# Fitting a nanobody to a helical face

How does a nanobody grip a surface that is largely greasy but bordered by charged and polar groups? Hydrophobic side chains must fit closely, while any polar group buried beside them needs a partner. The target posing this problem is ABC-three component system middle component 6, from Bacillales.

Target sequence: MDFFHLSKHQAVEENILVSSKIIYELLKSSMHIDELFLEYAHSRNLILSLNIERILYLSLAFLYSVNKVEITNNMVRRA

Starting nanobody: QVQLQESGGGLVQAGGSLRLSCAASGTLSGINLMGWYRQAPGKERELVASIFADGIAFYADSVKGRFTISRDNAKNTVYLQMNSLKPEDTAVYYCAVILVPIGRYRGGNAYWGQGTQVTVSS

Modelled complex:
């Protein structure tokens, strides 16, 4: 039985949902994607890596897909 | 331009199963989600499940454990396996492709199928 593989897959989805919530809370006003990602990294005490940036892009895609954000010219705002 | 062709809806008894399919014509580029939304009469359209090209999937709480979304990137096709169906699942199910306007992909858009009726009788 491979509990680590199942847990690993679930953790990835949970990380995106957690990141989405944090991103949404950071959006008190319209922000450029670069600014938003740096604020996310700062708030989480993280260094922006390629893996973290990928998770953040997926988080924005999720929020966009459920109409929680609007994205225009790399500016993001709550919908 | 993306066009969507849905299939697999119908009438089923409670506790039964259905499998929905949706094929997208055209090329999907950038960050995109394929998924299923549903709308019951008098209700707003809601997300049922969505999936990224790499297989990361999201589900509405009401369908977790009963529905499974999957995606065949070579065929640009998304599937929804619906098990343990309940009368509350009765709705028109819409396939969707969401192109996210991030980076070079400025033309973000949502493409929708025409919908397929799923009716679950008690």

Every structure and outcome here is a computer prediction, not a measurement. Numbering runs sequentially along each chain, without an antibody scheme. Each step changes the nanobody and is compared with the parent sequence, the best design so far.

At the start, binder F52, I56 and F58 in CDR2 cover a patch that includes target I16, L17, L58 and F62. CDR3 lies along target Y57, A61, Y64 and I71.

## The helical face and its rim

What does D54->S + I98->Q + G108->P do?

Result: The variant ranks worse. In the parent, binder D54 forms a salt bridge with target R54, and I98 rests on target Y64 and S65. Losing a charge pair and a greasy contact may hurt, but the model finds no reliable placement to check this.

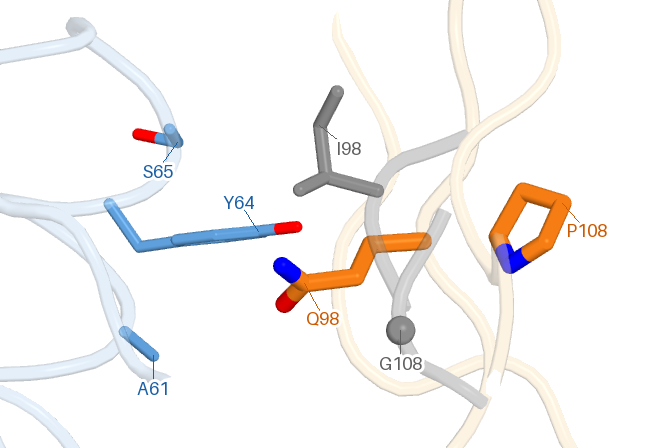
I98->Q and G108->P overlaid on the parent's pose by target A61, Y64 and S65, with old side chains gray, new ones orange and target residues blue. Each close-up shows one of several predicted models, with close polar atoms joined by dashes; the text counts only contacts that most of the models share.

How does F58->V + I102->L + G103->R fare?

Result: Computed binding goes down, and the pose becomes uncertain. Valine probably cannot span target I16, L17 and F62 as the F58 ring does. The other changes could disturb the CDR3 tip, where I102 meets target Y57, L60 and I71 and the G103 backbone bonds to target N74.

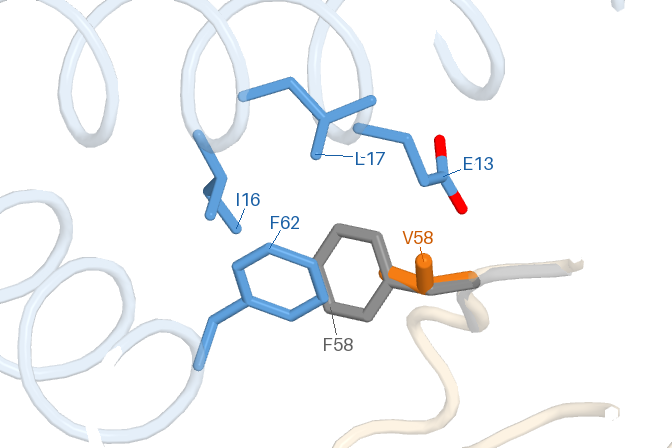
F58->V overlaid on the parent's pose, near target E13, I16, L17 and F62.

What about L33->Y + F52->M + D54->Y + I98->L?

Result: These are predicted to destabilize the complex. With no dependable pose, the cause is open. The set removes the F52 ring from target L58 and A61, gives up the salt bridge, reshapes position 98 and enlarges a barely engaged CDR1 residue.

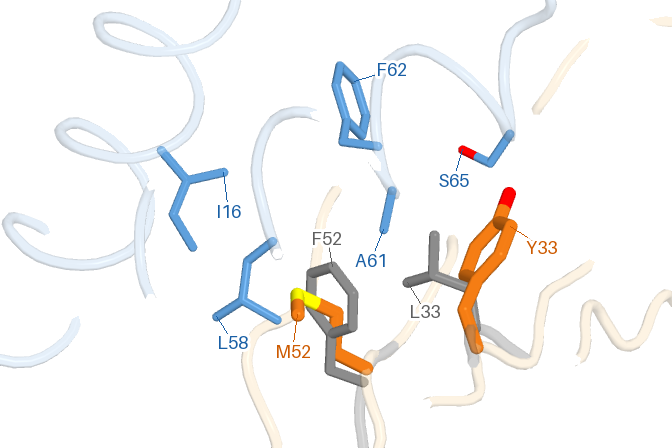
F52->M and L33->Y overlaid on the parent's pose, near target I16, L58, A61, F62 and S65.

## CDR3 and the target's strand

What follows from G107->S + G108->A?

Result: Computed binding rises sharply, and this becomes the parent sequence. Where the glycines hardly engaged the target, S107 now hydrogen-bonds to the backbone of target N73, and A108 packs against target Y64 and I71, pairing backbones with I71. The pose shifts, and binder R106 gains backbone bonds to target N73 and N74. Replacing flexible glycines plausibly helps CDR3 settle along the strand, though neither change is tested alone.

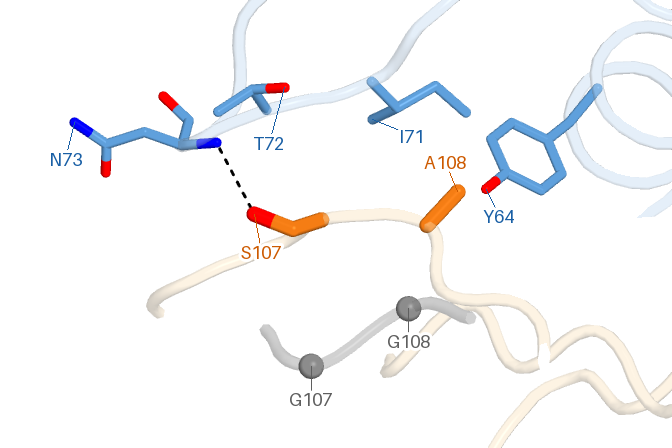
G108->A and G107->S beside target Y64, I71, T72 and N73.

How does the complex respond to F52->Q + A110->D?

Result: It ranks far worse. Q52 hydrogen-bonds to the backbone of target L58 but loses the ring's contact with A61, while D110 adds a bond to target Y64. Binder I31 and I56 also lose some packing. The new bonds apparently cannot repay the cost of placing polar groups on a greasy surface.

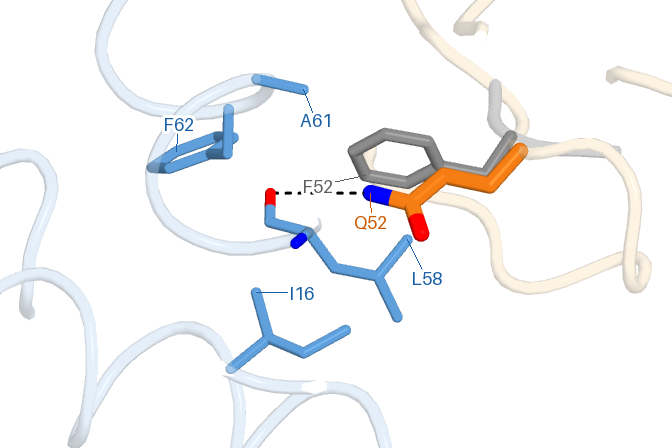
F52->Q among target I16, L58, A61 and F62.

What happens with I31->M + A57->R + A108->Q?

Result: Computed binding falls. M31 keeps target L58 but releases Y57, and binder R57 only grazes the surface. Q108 loses alanine's packing and its backbone bond to target I71, and R106 loses its backbone bond to N73, suggesting a loosened CDR3.

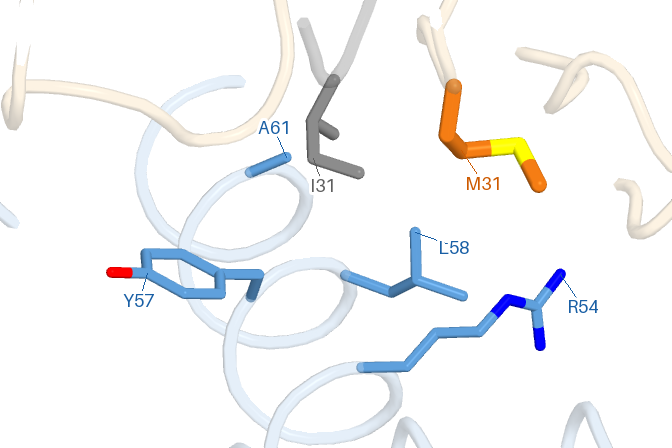
I31->M near target R54, Y57, L58 and A61.

Where does P101->Y + S107->G + N109->P + A110->S lead?

Result: The set is predicted to destabilize the complex greatly, and no clear pose emerges. Glycine removes the hydroxyl that can bond to target N73. Proline at 109 may also distort the backbone between A108 and residue 110, which both lean on target Y64 in the parent.

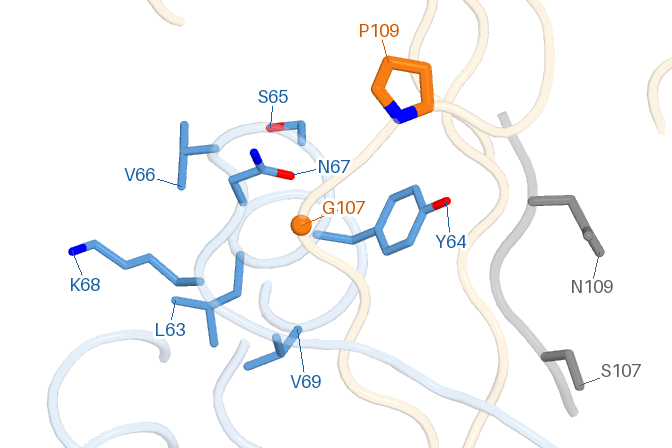
S107->G and N109->P overlaid on the parent's pose, near target L63 through V69.

## CDR2 and the edges of the interface

What is the effect of I56->Q + F58->H + A108->M?

Result: Computed binding drops steeply. Q56 gives up isoleucine's packing on target V12, E13 and I16, and H58 retains only target F62. M108 keeps the backbone bond and reaches further, to target L60 and A61, so the more polar CDR2 is the likelier cause.

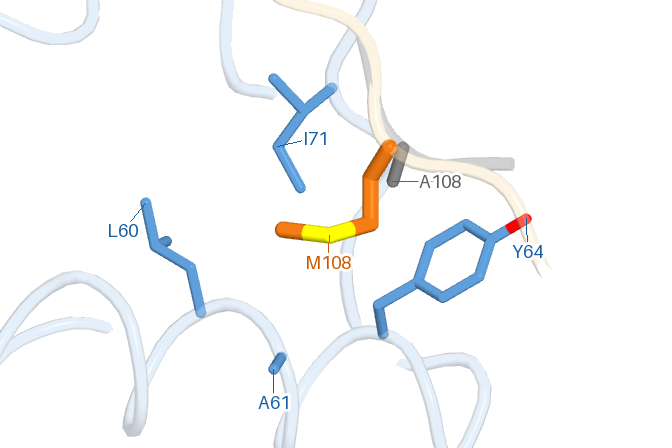
A108->M against target L60, A61, Y64 and I71.

How does D54->E + A57->T + Y105->N + A110->S compare?

Result: It ranks better and is carried forward. The contacts do not explain why. E54 only brushes target R54, with the salt bridge absent from this model, T57 and N105 stay peripheral, and S110 rests on target Y64 as alanine did. Framework L47 gains a contact with target V66.

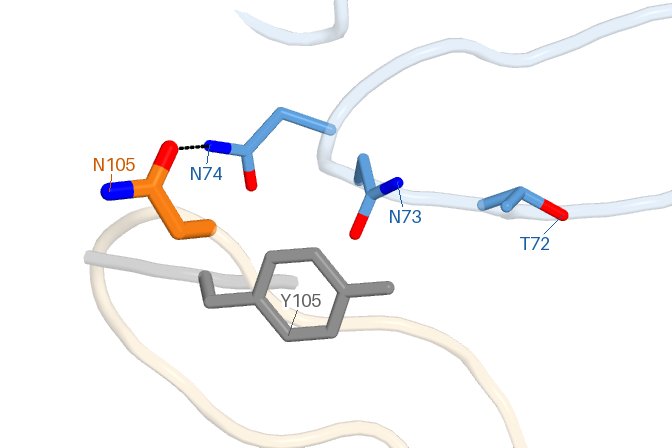
Y105->N near target T72, N73 and N74.

What comes of I56->R + R104->L + N105->L?

Result: The design ranks much worse and cannot be placed reliably. Positions 104 and 105 barely meet the target in the parent, so suspicion falls on arginine, long and charged, replacing the isoleucine that fits against target V12, E13 and I16.

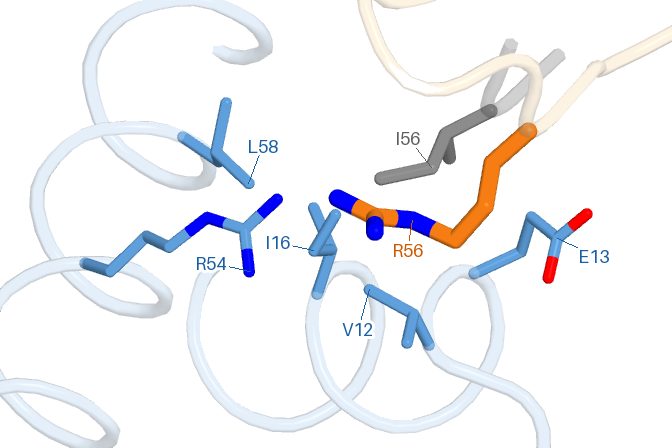
I56->R near target V12, E13, I16, R54 and L58.

And F52->L + I98->L?

Result: Computed binding goes down heavily, leaving the pose unresolved. Both changes keep the side chain hydrophobic, so shape probably matters, whether the flat ring on target L58 and A61 or isoleucine's branching against target Y64 and S65.

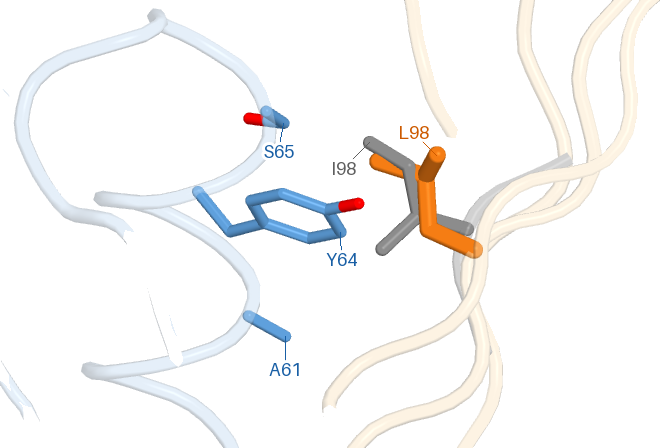
I98->L near target A61, Y64 and S65.

What does R104->G + A108->I do?

Result: The ranking is essentially unchanged, and the parent stays. G104, like the arginine, only skims target N74. I108 preserves the backbone bond to target I71 and adds packing on L60, so there seems to be room for bulk here without an evident reward.

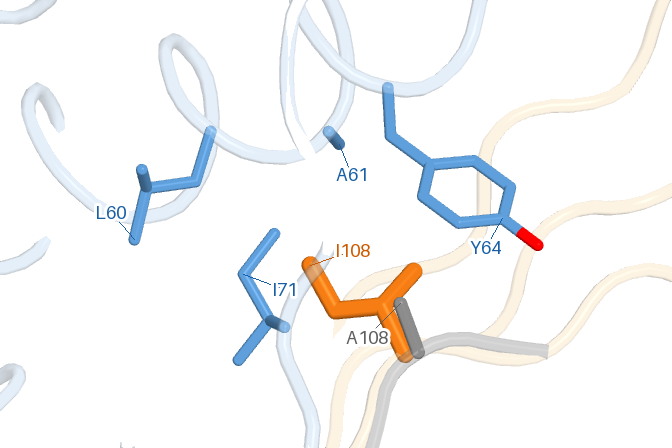
A108->I against target L60, A61, Y64 and I71.

## Loop shape and the hydrophobic center

How does S29->F + L99->I + P101->Y fare?

Result: The trio is predicted to stabilize the complex and becomes the parent sequence. None of the new residues touches the target steadily, and S107 even loses its bond to target N73. An effect on loop shape is possible, but contacts offer no explanation. In this parent, binder E54 forms a salt bridge with target R54.

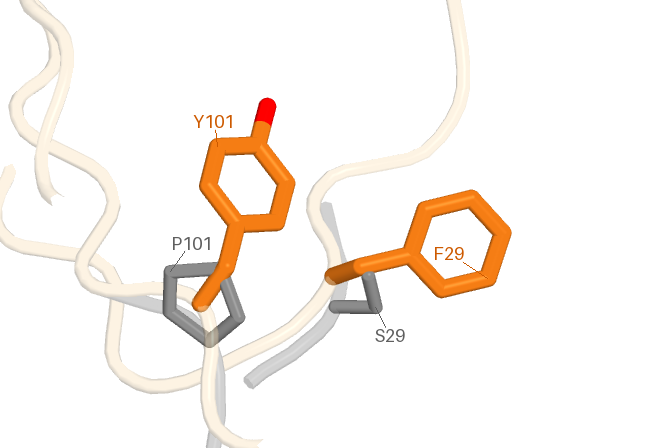
P101->Y and S29->F, with no target residue close enough to draw.

What about F52->V + E54->A + F58->L + I98->T?

Result: It ranks worse. V52 loses target A61, binder L58 loses target I16 while picking up E13, and A54 cannot form the salt bridge. T98 keeps its neighbors, but framework Y37 loses its bond to the backbone of target S65. Smaller side chains probably fill this face less well.

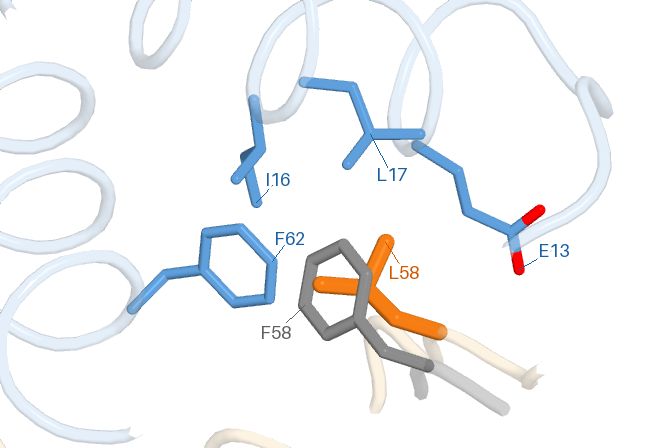
F58->L beside target E13, I16, L17 and F62.

What happens with V100->G + R104->I?

Result: Computed binding declines. I104 keeps the hydrogen bond to target N74, which uses the binder's backbone, whereas G100 abandons target A61. Binder Y101 gains contacts with target Y57 and A61 as I102 leaves Y57, a rearrangement that evidently does not compensate.

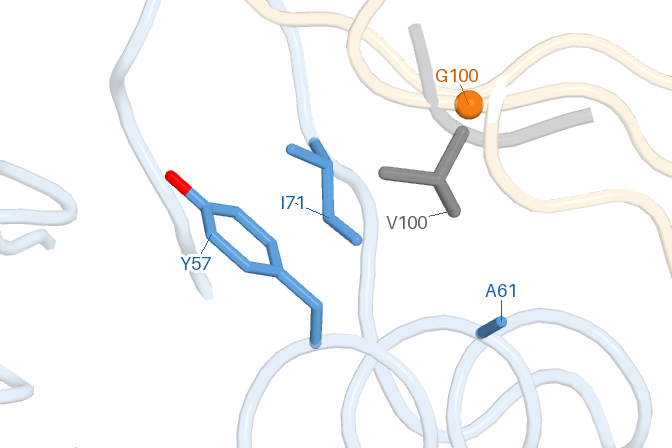
V100->G near target Y57, A61 and I71.

How does I56->K + V100->W compare?

Result: A large destabilization is predicted, with no trustworthy pose. Lysine brings charge to the patch around target V12 and I16, and tryptophan may be too big for valine's place against target A61. Either could be responsible.

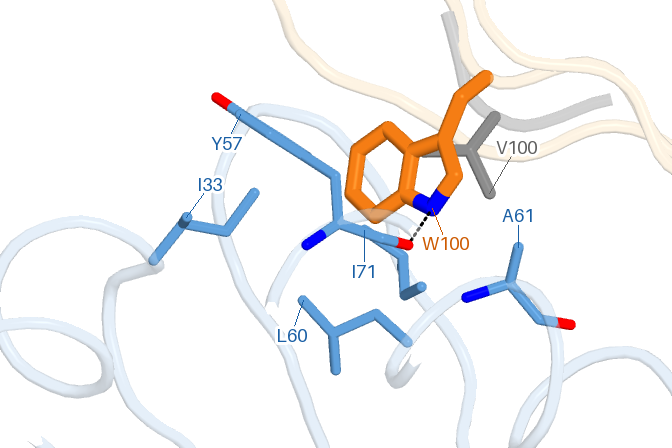
V100->W near target I33, Y57, L60, A61 and I71.

What follows from E54->D + N109->P?

Result: This pair ranks far worse, and its placement is uncertain. Aspartate paired with target R54 in earlier designs, so proline is the stronger suspect. N109 hardly touches target Y64, but proline would constrain the backbone right beside the A108 bond to target I71.

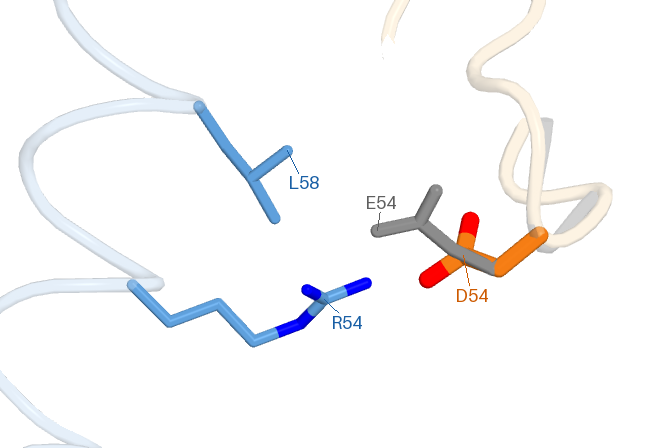
E54->D overlaid on the parent's pose, near target R54 and L58.

## What this target wants

The best design carries G107->S + G108->A, then D54->E + A57->T + Y105->N + A110->S, then S29->F + L99->I + P101->Y. It ranks far better than the start, with a confidently predicted interface.

Final nanobody: QVQLQESGGGLVQAGGSLRLSCAASGTLFGINLMGWYRQAPGKERELVASIFAEGITFYADSVKGRFTISRDNAKNTVYLQMNSLKPEDTAVYYCAVIIVYIGRNRSANSYWGQGTQVTVSS

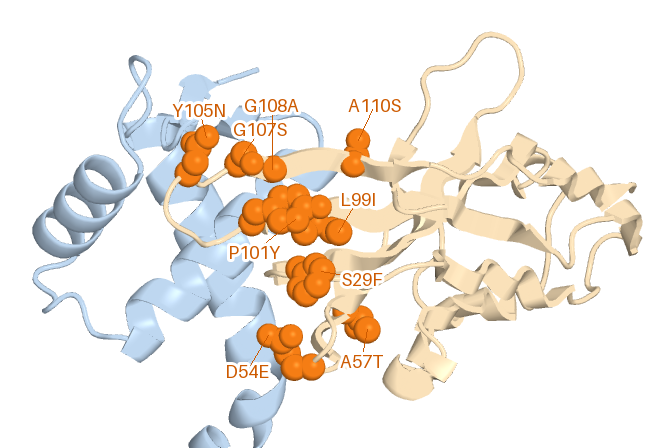
The final complex, with the target pale blue, the binder pale orange and side chains that differ from the start as orange spheres.

On the helices, the predictions favor aromatic rings at binder 52 and 58, branched hydrophobic residues at 31, 56, 98, 100 and 102, and an acid at 54 facing target R54. Framework Y37 adds a bond to target S65.

Along the strand and adjoining loop, they favor serine at 107 with alanine at 108, where isoleucine also seems tolerated. Binder 108 pairs backbones with target I71, residues 104 to 106 bond to target N73 and N74, and R106 forms a salt bridge with target D34.

They disfavor variants with polar or charged residues at 52, 56 or 58, smaller replacements for the rings, glycine or tryptophan at 100, or proline at 108 or 109. Because every step combines changes, these preferences for individual positions remain inferences.